# Designing a minibinder against a SnoaL-like protein

The target is a SnoaL-like protein from Marinicella, and the sequence used here may be one domain of it. The binding site lies mostly on its β-strands, where hydrophobic and aromatic side chains sit among charged ones, with a few loop residues alongside.

Target sequence: MNNDPLKITELYFNLSNQANLNAIELLFHPEATYSSAHTGLYYGIDDIMAMMKKFFDQFSSIHWQINAMKATDQHITETEFTCLTTDHSGVVVERSGVERLVVVDALIRHVEVR

Starting binder, 69 residues: VNDFDFDFDGFDFDGDFDLDELLRLGKIAAAQGNEDARMRLLARVLEKFQNDPDFEKIVRAFHETAKLP

Backbone model:
């Protein structure tokens, strides 16, 4: 039971590091939601994927380092990450945060990024 | 304010809560900055209401509890 949310979360971060948005889209339920302190709140897979494309397009490179990942509930994972971005002007930014995924029936239903 | 005193530690998230109760609890968790509790409450909203014809409105209402009053 706990391994399903962790496996989906590991795959989600691996695909994010590959910038494979088409594969990421397959992980989401069509009515999923996404909330980030930095980008806002998005309803439904189409708006989430448009947001992700816009976000990833800002950078020449992006890397998500996983510092810790655990299941906190039968449906919820909590990931401590460090994200390194380089924009198209060569400006490098590093930030850390916590990302929570709500996973039901092997589909992501909500992402909360803080 | 006084909602900051509510203690989600040991709280039974699997209780039989209606929507109004889940929304009120969501607001309390948001006011505390308790993201773990807020996500646990969201999971219960999803489980209980996923087949409700108003599901989208219910999910939006839950997310609105995270906005400052």
């Amino acid at each position: 039971m706990n391994n399903d949310p962790l496996k989906i979360t590991e795959l989600y971060f691996n695909l994010s590091n590959q910038a494979n948005l088409n594969a990421i889209e397959l992980l989401f339920h069509p009515e999923a939601t996404y909330s980030s302190a930095h980008t806002g709140l998005y309803y439904g897979i189409d708006d989430i994927m448009a947001m992700m494309k816009k976000f990833f397009d800002q950078f020449s490179s992006i890397h998500w380092q996983i510092n810790a990942m655990k299941a906190t509930d039968q449906h919820i994972t909590e990931t401590e990450f460090t994200c390194l971005t380089t924009d198209h002007s060569g400006v490098v930014v590093e930030r850390s945060g916590v990302e929570r995924l709500v996973v039901v029936d092997a589909l992501i239903r909500h992402v909360e990024v803080r | 304010v006084n909602d900051f005193d509510f203690d989600f530690d040991g709280f039974d998230f699997d209780g039989d809560f209606d929507l109004d109760e889940l929304l009120r609890l969501g607001k309390i968790a948001a006011a505390q900055g308790n993201e773990d509790a807020r996500m646990r409450l969201l999971a219960r909203v999803l489980e209980k209401f996923q087949n409700d014809p108003d599901f989208e409105k219910i999910v939006r209402a839950f997310h609105e509890t995270a906005k400052l009053p």

All structures and binding effects described here are computed, and none of the binders has been made or tested in a laboratory.

The starting binder meets the site with two helices. Helix 2 lies across target I76, V102 and H110 and their charged neighbours, while helix 3 covers target T33, L41 and Y43. Each mutant is built from the best binder so far, called the reference, and compared with it. Mutations are always in the binder and are carried forward only where stated.

## The two helices against the strands

Q: What happens when D36N in helix 2 is combined with R60I in helix 3?

A: Predicted binding is reduced. N36 keeps the hydrogen bond to target T72 and removes a negative charge near target E78. However, R60 rests against target Y43, whereas I60 only grazes target L41. The salt bridge from binder R44 to target D73 also disappears. Neither mutation can be blamed separately.

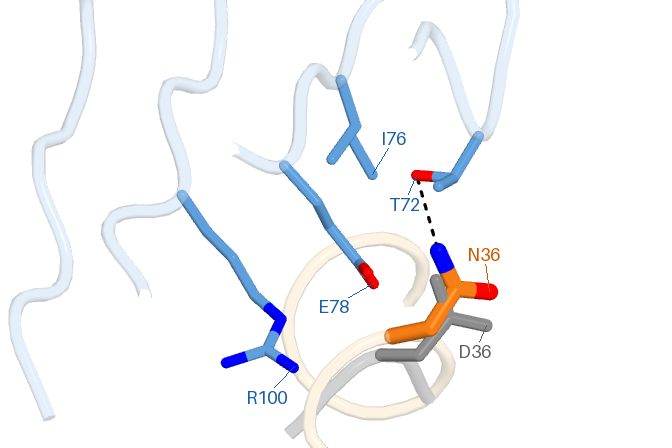
D36N beside target T72, I76, E78 and R100, with the old side chain in gray, the new one in orange and target residues in blue. Dashes in these pictures mark polar contacts in a single prediction; the text counts only contacts that most of the models share.

Q: What does E35K do in helix 2?

A: It brings a large predicted loss. E35 lies against target R100 and R114 and forms a salt bridge with the latter. With lysine, the binder cannot be placed reliably, so there are no new contacts to explain the result.

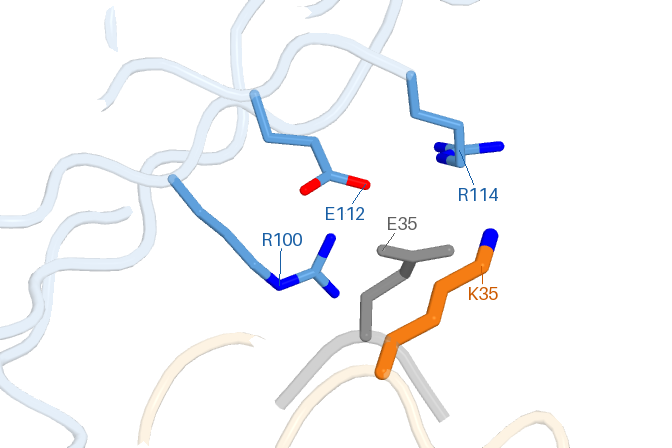
E35K with target R100, E112 and R114.

Q: How does L42T, also in helix 2, fare?

A: Predicted binding is sharply reduced. L42 leans on target H110, and the mutant has no dependable modelled position. The shorter, more polar threonine may cover the histidine ring poorly.

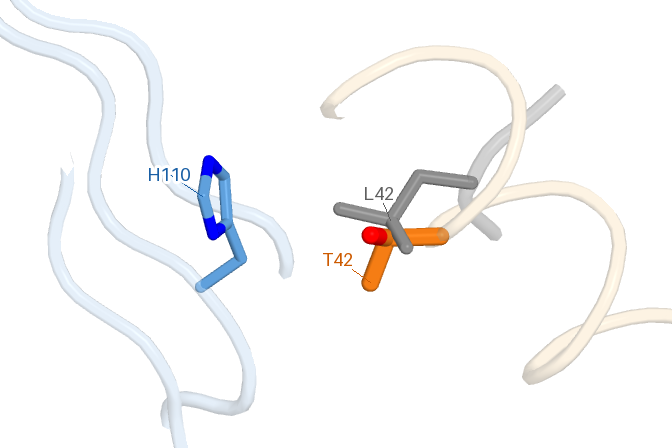
L42T next to target H110.

Q: And L42M at the same position?

A: This too is a large predicted loss, with the binder's placement uncertain. Methionine is hydrophobic and close to leucine in size, which suggests that the contact with target H110 depends on shape as well.

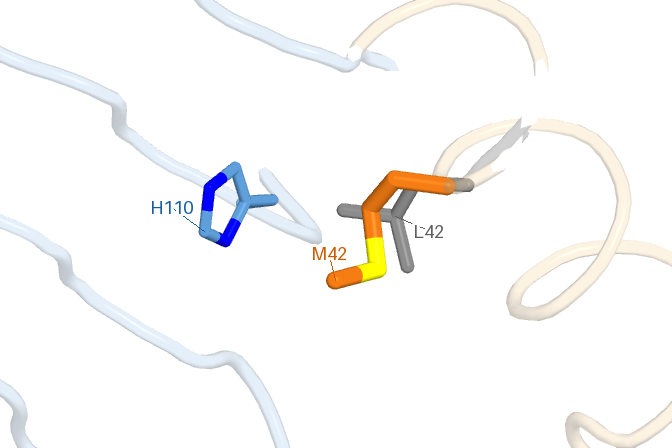
L42M next to target H110.

Q: What is the effect of M39H in helix 2?

A: The predicted loss is large. M39 sits among target I76, R100, V102, H110 and E112, and no trustworthy arrangement emerges for the mutant. A rigid, polar ring probably suits this partly hydrophobic patch badly.

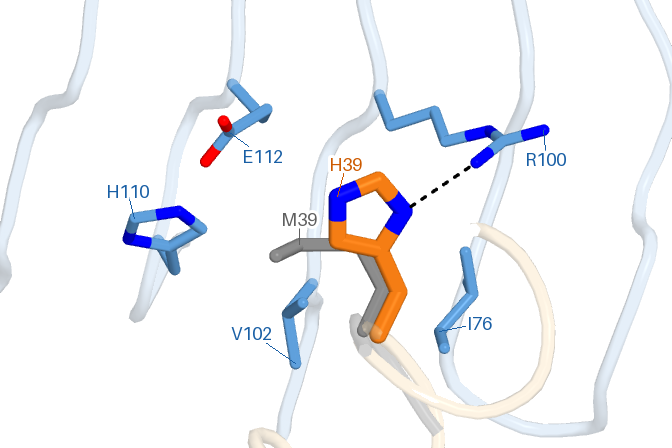
M39H among target I76, R100, V102, H110 and E112.

Q: What about M39V?

A: It gives a predicted gain and becomes the reference. V39 keeps methionine's contacts with target I76, R100 and E112, though not those with V102 and H110. Binder A43 now settles against target I76 and V102, and binder E35 gains a salt bridge to target R100. A compact hydrophobic side chain may let the helix seat more closely.

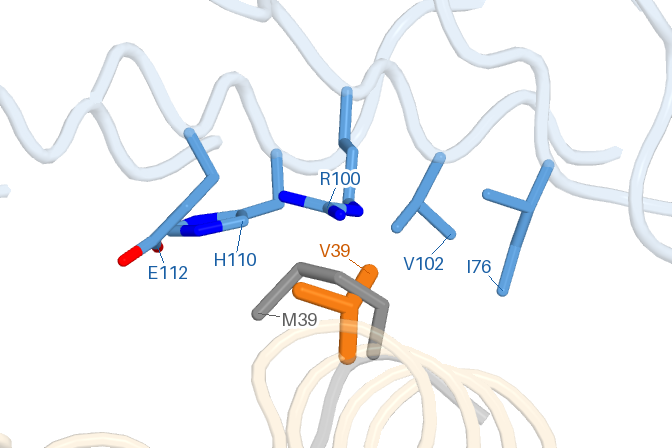
M39V among target I76, R100, V102, H110 and E112.

Q: Farther along helix 2, what does E47V do?

A: Predicted binding is improved, and V47 joins V39 in the reference. E47 touches target H75 and hydrogen-bonds to it. Valine gives up the bond but keeps the contact and adds target V104, so nonpolar packing appears to be worth more here.

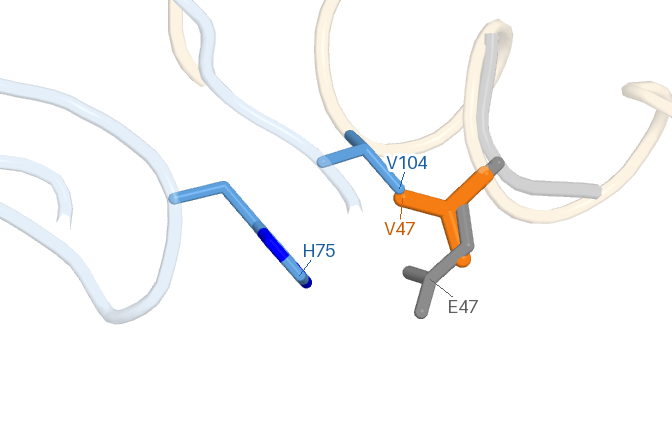
E47V with target H75 and V104.

Q: How does the reference respond to L42W?

A: Predicted binding is greatly reduced. Tryptophan meets target H110 as leucine does, but the binder shifts. Binder V39 loses target E112, binder L46 loses target V102, and binder V47 loses target H75. In this setting, fitting the bulky ring seems to cost packing along the helix.

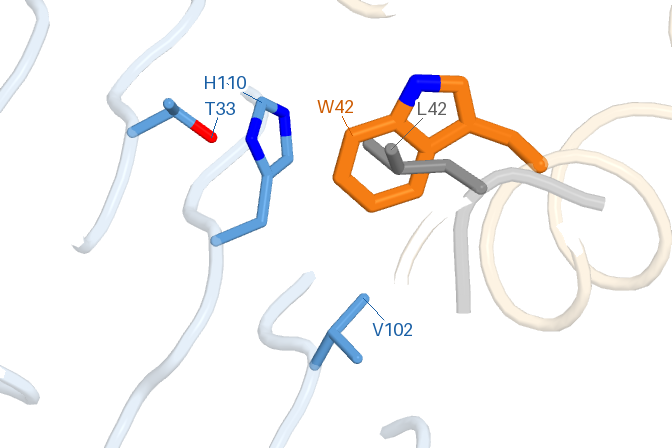
L42W with target T33, V102 and H110.

## Helix 3 and the patch around target Y43

Q: What follows from H63K?

A: A large predicted loss follows. H63 hydrogen-bonds to target T33 and nestles against T33, L41 and Y43, while the lysine mutant yields no reliable complex. A flexible, charged chain may be a poor substitute for the compact ring.

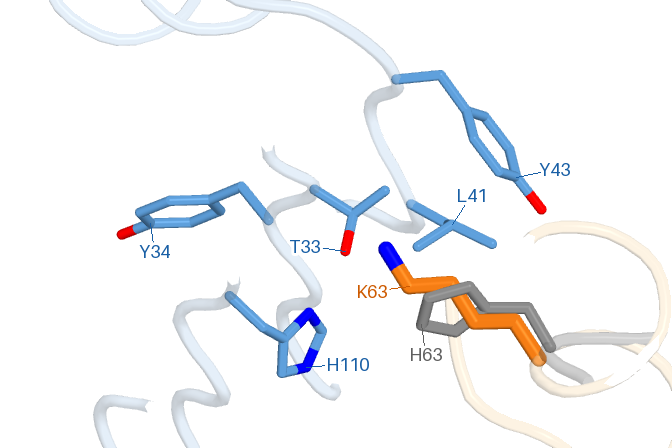
H63K, laid onto the earlier design's pose, with target T33, Y34, L41, Y43 and H110.

Q: What do R38N in helix 2 and H63Y do together?

A: They strongly reduce predicted binding. R38 forms a salt bridge with target E112, whereas N38 makes no lasting contact. Y63 hydrogen-bonds to target T33 and H110 and touches L41 and H110, but lacks histidine's packing against target T33 and Y43. Either mutation, or both, could be responsible.

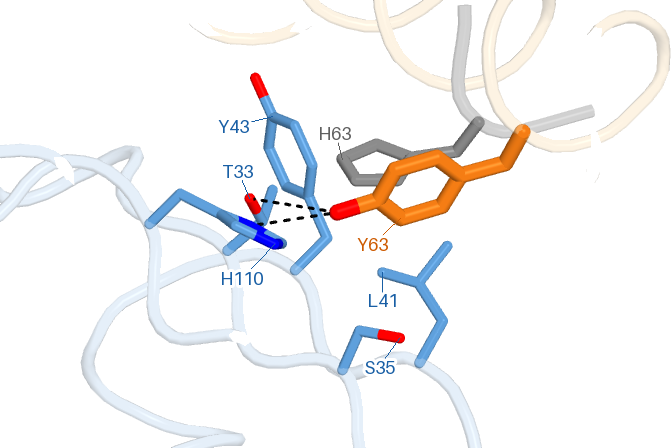
H63Y with target T33, S35, L41, Y43 and H110.

Q: How does V59T compare with the reference?

A: It shows a predicted loss. V59 only brushes target T33 and Y43, and T59 holds no consistent contact. Threonine has nearly the same shape, with a hydroxyl replacing a methyl, so even this light nonpolar contact may be useful.

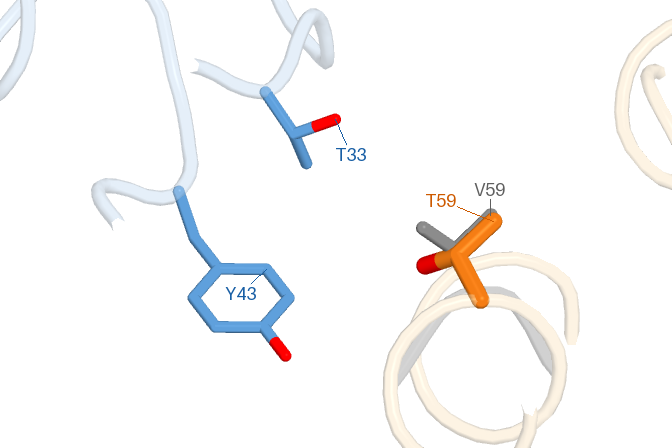
V59T near target T33 and Y43.

## Helix 2 and its charged surroundings

Q: What is the outcome of E35R?

A: Predicted binding is essentially unchanged, and E35 stays. Arginine loses glutamate's salt bridge to target R100 but still lies against target R114. A positive charge is therefore tolerated here, and charge reversal alone cannot explain the E35K result.

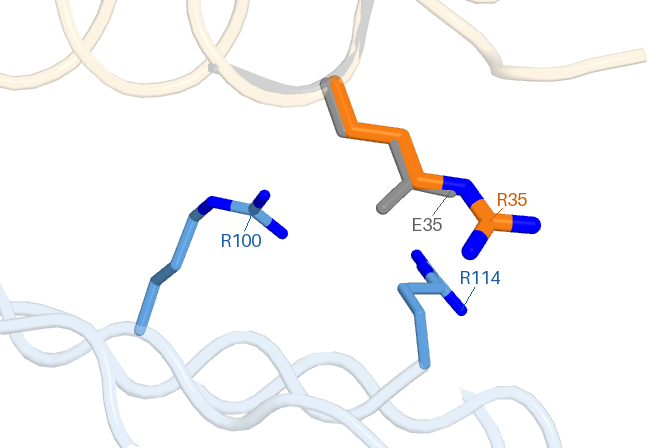
E35R with target R100 and R114.

Q: What happens with D36E plus L42E?

A: The pair produces a large predicted loss. E36, like D36, sits near the negative target E78. E42 keeps leucine's contact with target H110 and adds hydrogen bonds to T33 and H110, but brings its charge close to target E112. Repulsion may outweigh those bonds, though the two mutations are not tested apart.

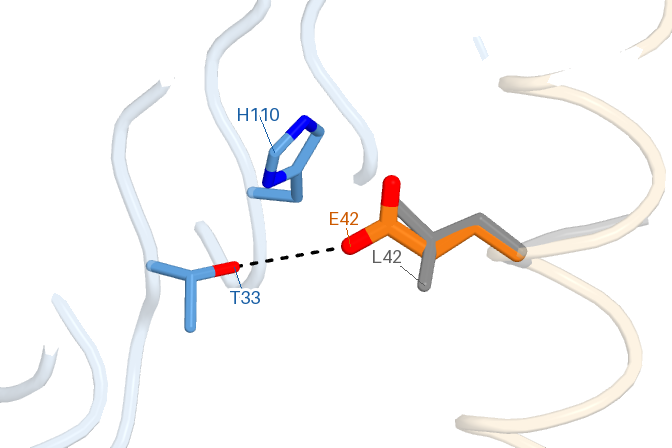
L42E with target T33 and H110.

Q: What does A43M do?

A: Predicted binding is much reduced. A43 fits against target I76 and V102, and methionine reaches target R100 as well. Meanwhile binder V39 loses target E112, and binder R40 loses its hydrogen bond to the backbone of target T72. The longer side chain plausibly wedges its neighbours out of place.

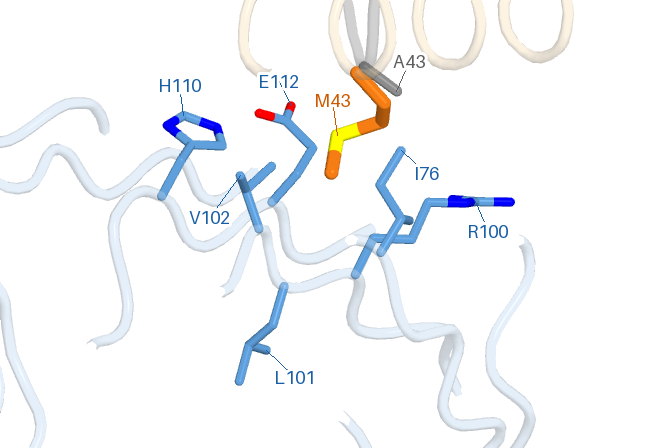
A43M, with the old binder laid onto the new pose, among target I76, R100, V102, H110 and E112.

Q: How does R40F fare?

A: There is no clear predicted gain or loss, so R40 remains. Arginine forms a salt bridge with target D73 and a hydrogen bond to the backbone of target T72. Phenylalanine makes neither but lies against target T72, D73 and I76, while binder D36 gains a salt bridge to target R100. These exchanges may roughly cancel.

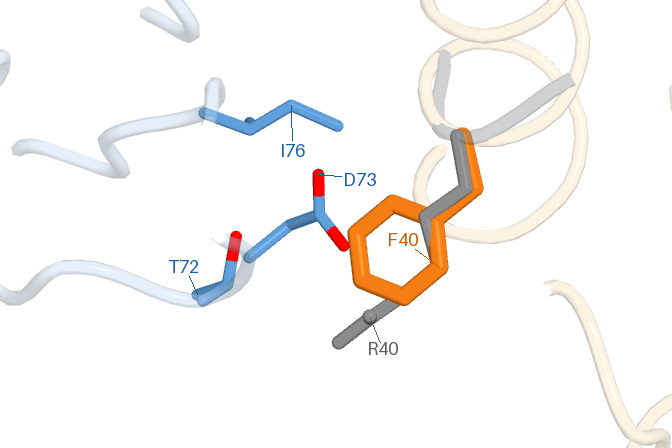
R40F with target T72, D73 and I76.

## Around target T33, R109 and H110

Q: What comes of pairing D36L with L46Y in helix 2?

A: The result is a predicted loss. L36 removes the charge near target E78 and touches target T72 and R100. Y46 keeps leucine's contact with target R109 and adds hydrogen bonds to T33 and the R109 backbone, but leaves target V102. Binder R40 also loses its bond to the target T72 backbone. With gains and losses mixed, the contacts offer no clear cause.

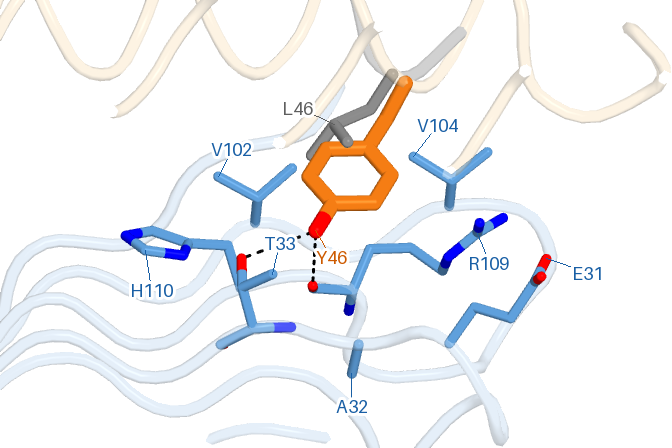
L46Y with target T33, V102, V104, R109 and H110.

Q: What comes of pairing L42W with L46H?

A: Predicted binding is improved, and both mutations enter the reference. Where L42 simply touches target H110, W42 hydrogen-bonds to it and covers target T33 too. H46 gives up leucine's contact with target V102 but keeps target R109 and hydrogen-bonds to it. Binder V39 now reaches target V102, although binder R38 loses its salt bridge to target E112 and binder H63 its hydrogen bond to target T33.

L42W alone gives a large predicted loss from the same reference, so its effect depends on position 46. Histidine may allow the tryptophan to settle without displacing the helix. L46H is not tested alone.

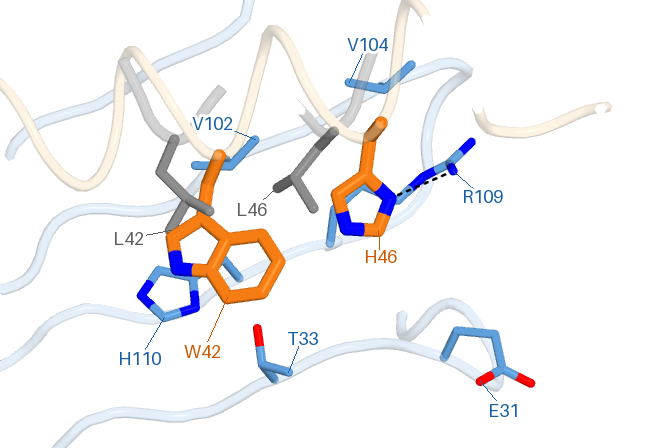
L42W and L46H with target T33, V102, V104, R109 and H110.

Q: What is the effect of H63R in helix 3?

A: It causes a large predicted loss. H63 lies against target T33, L41, Y42 and Y43, while arginine merely skims L41 and Y43. Binder W42 also loses its hydrogen bond to target H110. Since H63 no longer bonds to target T33 in this reference, its value probably lies in how the ring fits.

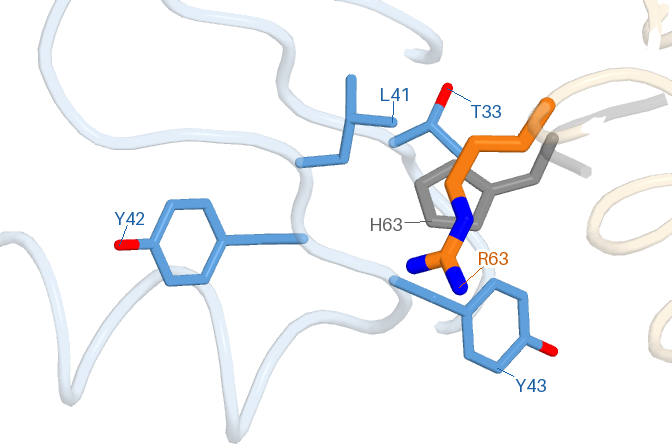
H63R with target T33, L41, Y42 and Y43.

Q: What does H46M do in helix 2?

A: Predicted binding is sharply reduced. Methionine still touches target R109 but lacks histidine's hydrogen bond to it. Binder E35, V39 and V47 also lose their packing against target E112, V102 and V104, respectively. This supports the idea that H46 helps seat a helix carrying W42.

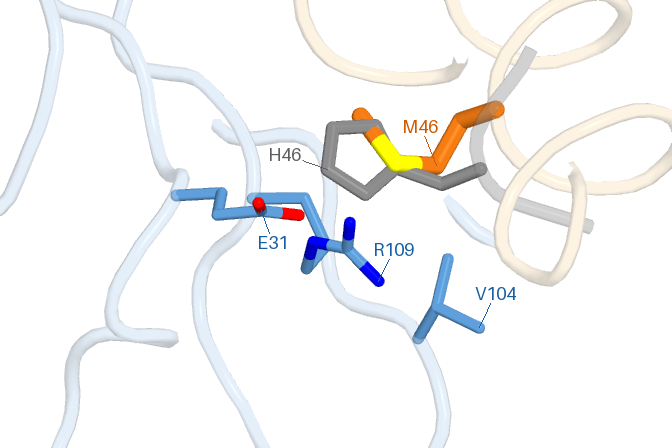
H46M with target E31, V104 and R109.

## The whole interface

The best design carries M39V, L42W, L46H and E47V, all in helix 2. Its predicted binding is greatly improved over the start, and its interface is modelled with confidence.

Final binder: VNDFDFDFDGFDFDGDFDLDELLRLGKIAAAQGNEDARVRLWARVHVKFQNDPDFEKIVRAFHETAKLP

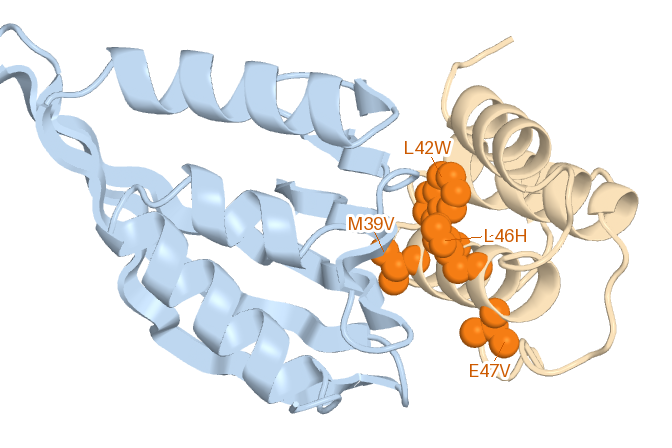
The final complex, with the target in pale blue, the binder in pale orange and side chains that differ from the start as orange spheres.

Along helix 2, the predictions favor small nonpolar side chains over target I76, V102 and V104: valine at binder positions 39 and 47, and alanine at 43. They disfavor histidine at 39 and methionine at 43. Beside this patch they favor binder W42 and H46 as a pair, hydrogen-bonded to target H110 and R109. Tryptophan at 42 is best avoided with leucine or methionine at 46, and neither threonine nor methionine substitutes for the original L42.

On helix 3, the predictions favor histidine at 63 over lysine or arginine, fitted against target T33, L41, Y42 and Y43. They also prefer nonpolar valine to threonine at binder position 59, beside target Y43.

The salt-bridging binder positions allow some latitude: 35 accepts glutamate or arginine, though not lysine, and 40 accepts arginine or phenylalanine. Extra hydrogen bonds or bulk do not by themselves bring a predicted gain. The predictions favor side chains that fit their own patch while leaving the rest of the helix seated on the strands.